A tryptophan sits on an N-terminal helix of the target, a J domain-containing protein from Myxococcota, amid a mix of charged and hydrophobic side chains. The binder is a 66-residue helical miniprotein. Every structure and binding outcome here is computed, not measured.

Target: MDLEDIERIFEWDALIDQSSYYEILGLLEIADAGAIRKAFHEFAVSFHPDAFPEADEETADALRRVFQRGAEAYRVLARPDSRADYDLALAKGQLRLDSTIAPAPLARNSDIRSLDELCRSPGARRFAKRAEGLITAGDLTGAKRELQMALREDGDNPDLAERLDAIDLALYAMGS

Starting binder: SIEEFLKTEEGKEAFKDFVEKVIQAVAKFIISGNSNSFERVKRQIRLYILHFFQKVRLWQKRLRRR

Folding the sequences together gives this model.
């Protein structure tokens, strides 16, 4: 067991409580049953306690939490009835279904707005509309340029600034 | 290394899958995100990065067993 494995286990442990079952298994919400089984198989190979018999107590505890959460995710997603229940719970902001303790609700997604609805000025809305098209086409670099122009038109617009930060994070992750 | 993994067919497929998921998460957030969803998108992207690196790690372990 090397330092990279230890660091990764703790990174996973820090994120599982704020992640959906789909995110924990690395799945899109449209995943089919085969994709779900494959994702859990890879997860189990990665985090099964038997893969790290030399882990110290703190690392073994984190590993156990990560593995148990992935197993919980699979148990719910692999069955169509429990998956349907989970999808409804997730839409209401709940990250976990199979718990005797109600999880803290996520904020609802019912306030979904288009990018141009976040803009204050007509000029910003034009740039934002172009950015939406570019994002849908997968052109994040082009979308960044258009959102920068939208932000210049609106000035202090935290919602637009957050969208820019998300694009920058994605570009950094994909370019590394 | 990551660069060597990316030269393999497994690595190319894993990277394409990773890129697709990042783009979809960002697109969903940018086009239809709500007031509290940026922290969630950051966590989603971090998890997708962790999943990609886990594939690299599994590939590295297979090479050492050969």
């Amino acid at each position: 067991m090397d330092l990279e494995d230890i660091e990764r286990i703790f990174e996973w442990d820090a994120l599982i409580d704020q992640s959906s079952y789909y995110e924990i298994l690395g799945l899109l919400e449209i995943a089919d049953a085969g994709a779900i089984r494959k994702a859990f198989h890879e997860f189990a190979v990665s985090f099964h306690p038997d893969a790290f018999p030399e882990a110290d107590e703190e690392t073994a505890d984190a590993l156990r939490r990560v593995f148990q959460r992935g197993a919980e995710a699979y148990r719910v997603l692999a069955r169509p009835d429990s998956r349907a229940d989970y999808d409804l719970a997730l839409a209401k902001g709940q990250l976990r279904l199979d718990s005797t303790i109600a999880p803290a609700p996520l904020a609802r997604n019912s306030d979904i707005r288009s990018l141009d609805e976040l803009c204050r000025s007509p000029g910003a809305r034009r740039f934002a509309k172009r950015a939406e098209g570019l994002i849908t086409a997968g052109d994040l670099t082009g979308a960044k340029r258009e959102l920068q122009m939208a932000l210049r038109e609106d000035g202090d617009n935290p919602d637009l600034a957050e969208r820019l930060d998300a694009i920058d994070l994605a570009l950094y992750a994909m370019g590394s | 290394s990551i660069e060597e993994f990316l030269k393999t067919e497994e690595g190319k497929e894993a990277f394409k899958d990773f890129v697709e998921k990042v783009i979809q998460a960002v697109a969903k957030f940018i086009i239809s995100g709500n007031s509290n969803s940026f922290e969630r998108v950051k966590r989603q992207i971090r998890l997708y990065i962790l999943h990609f690196f886990q594939k690299v790690r599994l590939w590295q372990k297979r090479l050492r067993r050969r």

Binder helix 3 runs past that tryptophan, target W12, while helix 2 lies mainly against the target's C-terminal helices. Mutations are always in the binder, and each round starts from the template, the best design so far.

Round 1 is F38→Y/L47→I. F38 rests on target E162, D165 and A166, and L47 on target W12, L15 and E23. With both in place, the binder plausibly binds better in the model, and this becomes the template. Y38 keeps the same partners, while I47 keeps W12 and E23 but leaves L15. A hydroxyl may suit the acidic surroundings of position 38, or isoleucine may fit better beside the tryptophan.

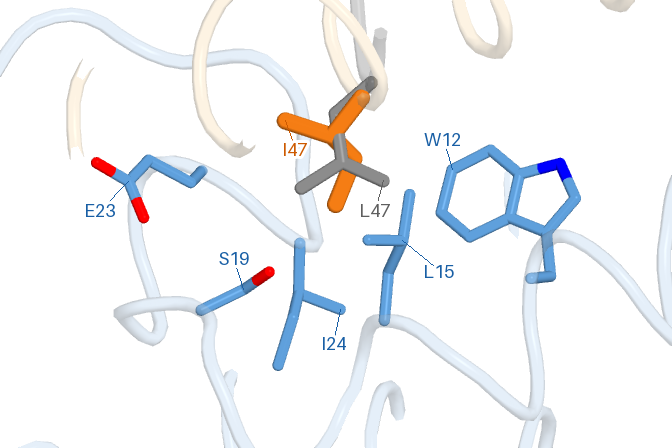
L47→I with target W12, L15 and E23; in close-ups the old side chain is gray, the new one orange and the target blue. Throughout, dashed lines are the polar contacts of just the one model drawn; only those that persist from model to model count as bonds in the text.

Round 2 is A27→G/Y48→N. A27 grazes target I135, and Y48 grazes target E23. Predicted affinity is essentially unchanged, so the template stays. G27 still brushes I135 and N48 has no lasting contact, suggesting that neither position contributes much.

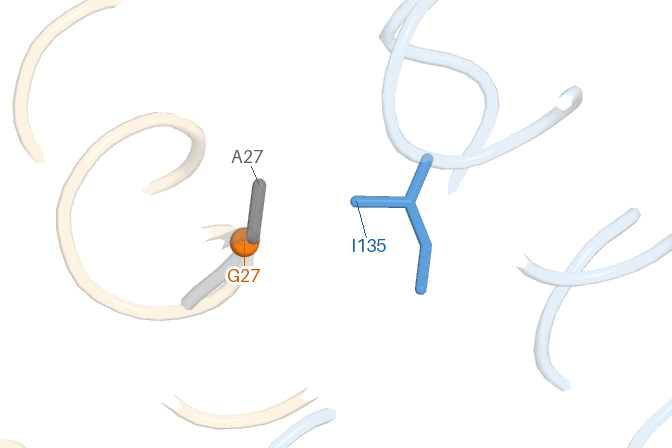
A27→G with target I135.

Round 3 is S32→T/I47→H. S32 skims target I112 and R113, and I47 sits against target W12 and E23. Modelled binding is sharply reduced. T32 loses contact, while H47 adds target L15 and a hydrogen bond to target S19. Despite those additions, a polar ring may be a poor substitute for a hydrophobic side chain here.

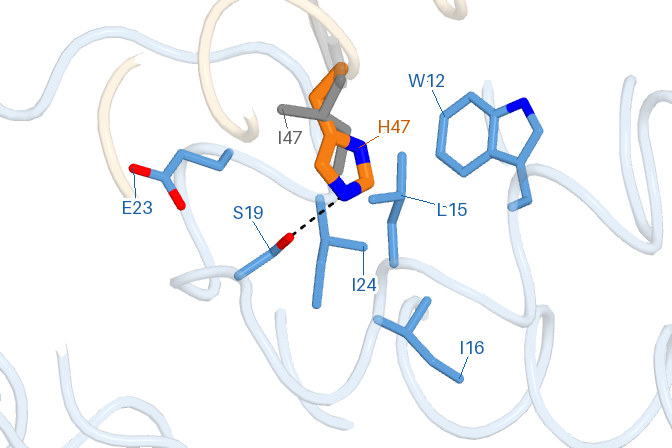
I47→H with target W12, L15, S19 and E23.

Round 4 is R43→E/Q44→E. R43 lies against target Q18, and Q44 hydrogen-bonds to target E23. The target is predicted to be engaged far less well than by the template. E43 still touches Q18, but E44 replaces the hydrogen bond with a negative charge next to E23, making repulsion a likely cause.

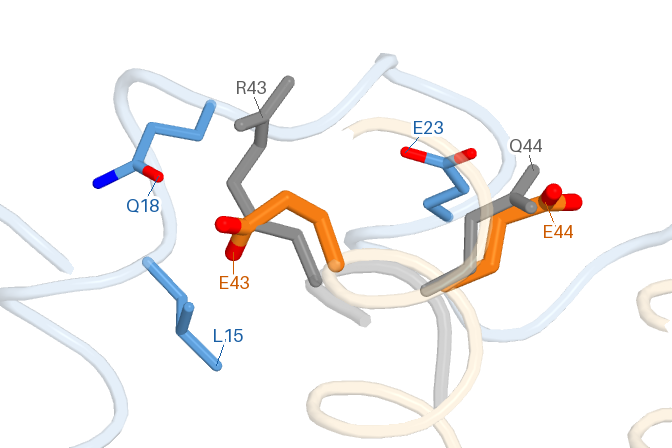
R43→E/Q44→E with target L15, Q18 and E23.

Round 5 is I47→L/R57→A. I47 contacts target W12 and E23, and R57 forms salt bridges with target D2 and D5. The computed verdict is destabilizing for binding. L47 regains target L15, while A57 gives up the bridges and only grazes target R8. Either the return to leucine or the lost charge could be responsible.

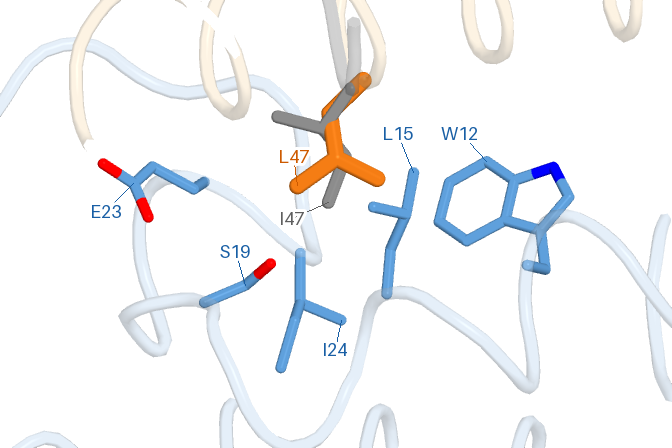
I47→L with target W12, L15 and E23.

Round 6 is R40→L/R57→G. R40 pairs with target E23, and R57 with target D2 and D5. The binder is expected to bind much worse. L40 merely brushes target L106, and G57 makes no stable contact. Both ends of helix 3 lose salt bridges, and glycine may also weaken the helix.

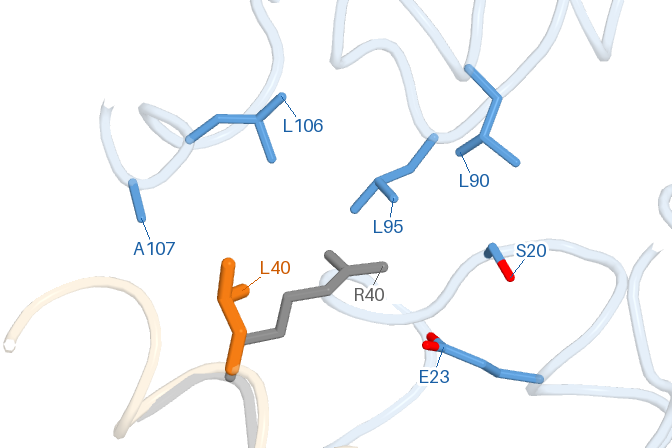
R40→L with target E23 and L106.

Round 7 is Q24→N/R66→Q. Q24 only skims target L28, and R66 has no persistent target contact. Predicted affinity improves, and this becomes the template. N24 settles against L28, Q66 stays free, and the backbone of binder I30 gains a hydrogen bond to target R163. The shorter amide may seat helix 2 better, though its effect is not isolated.

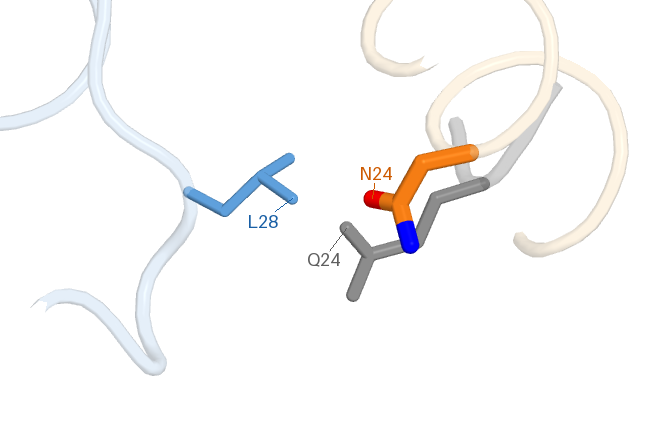
Q24→N with target L28.

Round 8 is F29→W/Q54→D. F29 lies on target E162, R163 and A166, while Q54 hydrogen-bonds to target S46 and touches target F47. Modelled binding drops steeply. W29 has no stable contact, and binder V22, I23 and V26 lose packing on target A170 or M174. D54 turns to target R8 and W12 instead. Tryptophan may be too bulky at 29, and aspartate too short to reach S46.

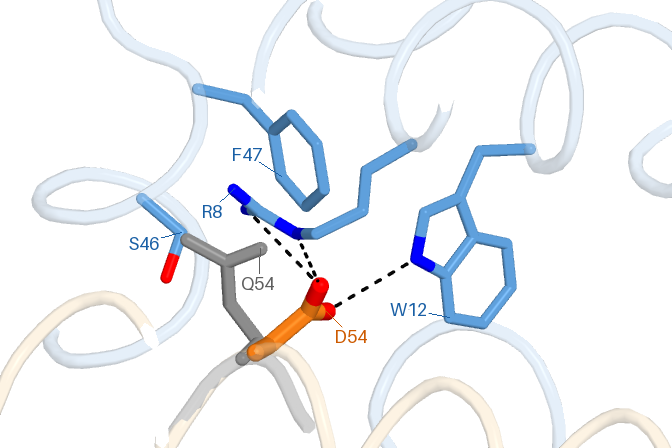
Q54→D with target R8, W12, S46 and F47.

Round 9 is Q44→H/Q54→L. The glutamines hydrogen-bond to target E23 and S46, respectively. Predicted engagement of the target falls far below the template's. H44 retains its bond, whereas L54 packs against target W12, S46 and F47 without one. Losing the bond to S46, as in round 8, is a plausible cause.

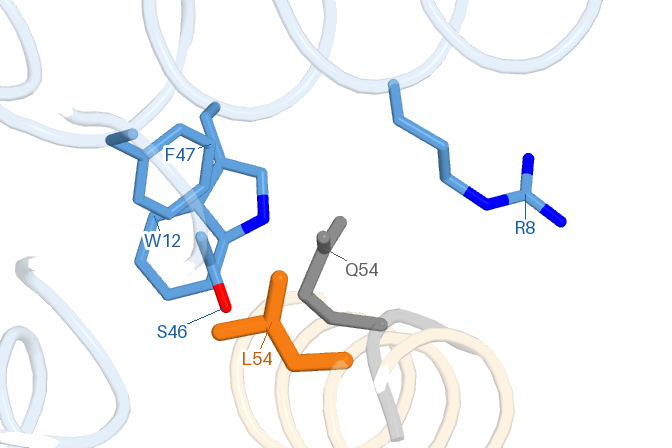
Q54→L with target W12, S46 and F47.

Round 10 is V19→A/H51→N. V19 touches target M174. H51 nestles against target W12, L25 and G26 and hydrogen-bonds to the backbone of target E23, I24 and G26. The pair is computed to be strongly destabilizing for binding. A19 still reaches M174, but N51 keeps only W12 and the bond to E23. Asparagine probably cannot fill the histidine's niche.

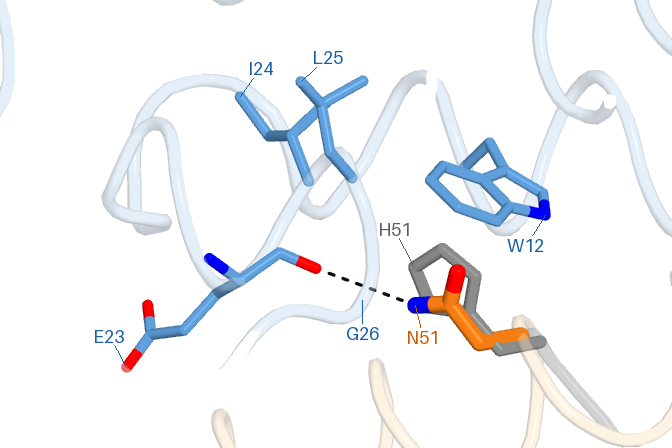
H51→N with target W12, E23, I24, L25 and G26.

Round 11 is I23→K/S37→T. I23 rests on target G138, L140 and M174, while S37 makes no regular contact. In the model the binder binds about the same, and the template is kept. K23 retains those partners and hydrogen-bonds to the G138 backbone, and T37 stays free. Lysine's hydrocarbon stem apparently stands in for isoleucine.

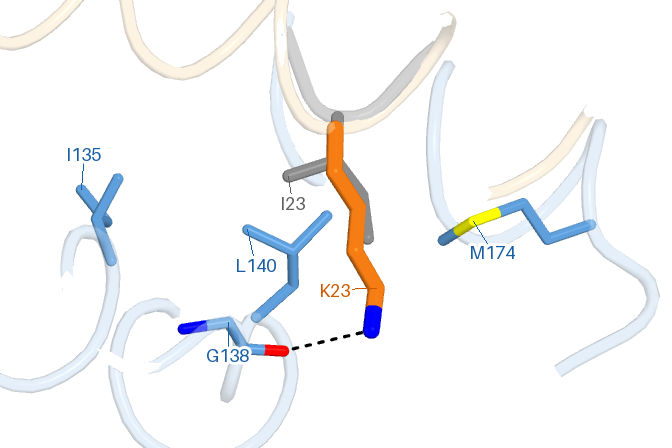
I23→K with target G138, L140 and M174.

Round 12 is I47→V/K55→E. I47 sits against target W12 and E23, and K55 forms a salt bridge with target E42. Predicted affinity is greatly reduced. V47 keeps the same partners, but E55 now sets a like charge beside E42. That reversal is the likelier cause, though the smaller valine may contribute.

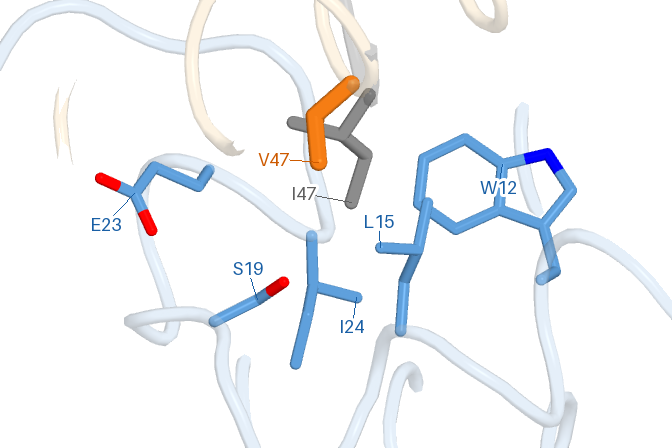
I47→V with target W12 and E23.

Round 13 is G33→P/R46→K. The G33 backbone hydrogen-bonds to target R163, and R46 leans on target L15. Modelled binding is about unaltered, and neither mutation is carried forward. P33 trades the bond for packing on target I112, perhaps an even exchange, and K46 still reaches L15.

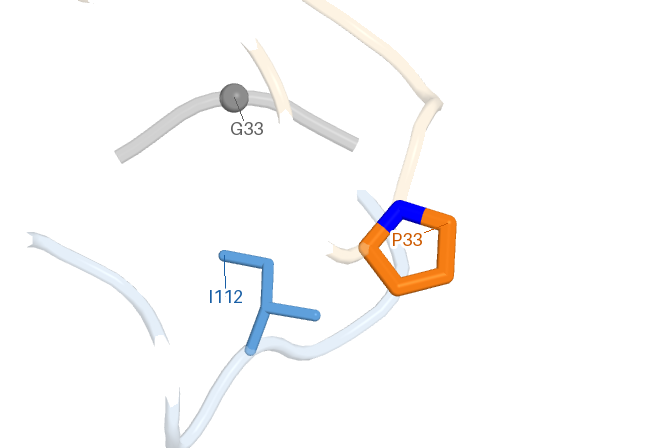
G33→P with target I112, the old binder overlaid on the new pose.

Round 14 is S32→N/R57→A. S32 brushes target I112 and R113, and R57 bridges to target D2 and D5. The target is predicted to be engaged about as well as by the template, which stays. N32 brushes the same residues, and A57 again loses the bridges. They appear dispensable, which shifts suspicion toward I47→L in round 5, and toward R40→L or the glycine in round 6.

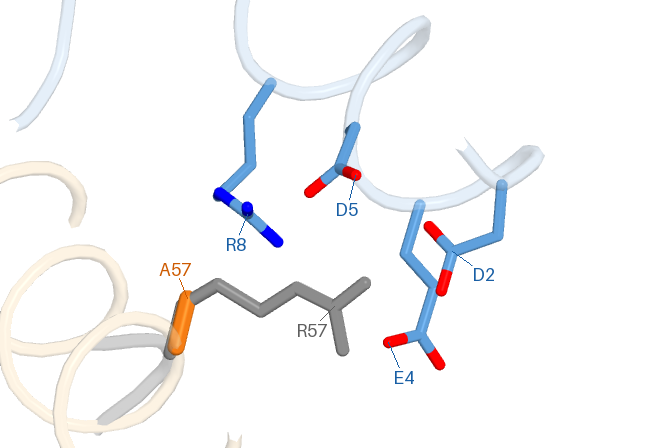
R57→A with target D2, D5 and R8.

Round 15 is N34→K/F53→E. N34 lightly contacts target A107, R108 and R163, and F53 lies on target R8. The computed verdict is roughly neutral, leaving the template in place. K34 grazes target I112, and E53 sits near target E11. The contacts do not explain why this pairing of like charges is tolerated.

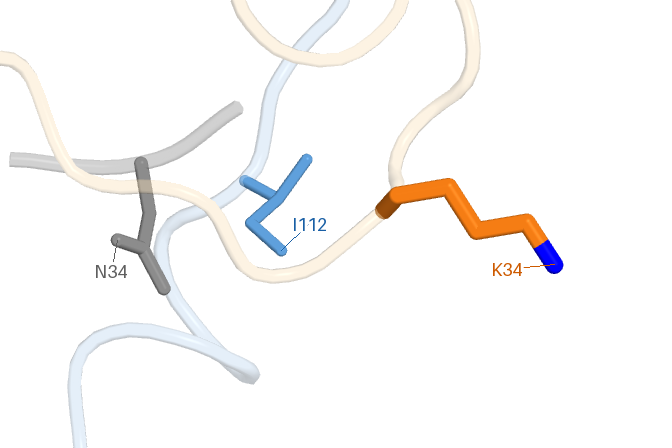
N34→K with target I112, the old binder overlaid on the new pose.

The best design is the round 7 template, carrying Q24→N/F38→Y/L47→I/R66→Q. Its modelled interface is confident, and it is predicted to bind far better than the starting binder.

Final binder: SIEEFLKTEEGKEAFKDFVEKVINAVAKFIISGNSNSYERVKRQIRIYILHFFQKVRLWQKRLRRQ

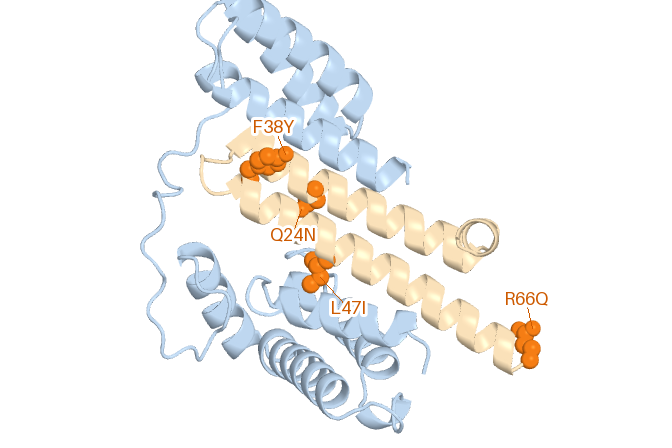
The final complex, target pale blue and binder pale orange, with side chains that differ from the start as orange spheres.

The predictions favor the following, with the caveat that mutations always come in pairs. Beside target W12, helix 3 does best with isoleucine at 47 and a histidine at 51 that bonds to the backbone of target E23, I24 and G26. The polar partners worth keeping are binder R40 and Q44 for target E23, binder K55 for target E42, and binder Q54 for target S46.

On helix 2, the favored design lays hydrophobic F18, V19, V22, V26, F29 and I30 along the target's C-terminal helices, with N24 against target L28. Y38 of helix 3 adjoins that patch. Binder positions 23, 27, 32–34, 37, 46, 48, 53 and 57 accept at least some change at little predicted cost. The modelled results argue against acids at 44 or 55, tryptophan at 29, histidine at 47, asparagine at 51, and giving up the hydrogen bond from 54 to target S46.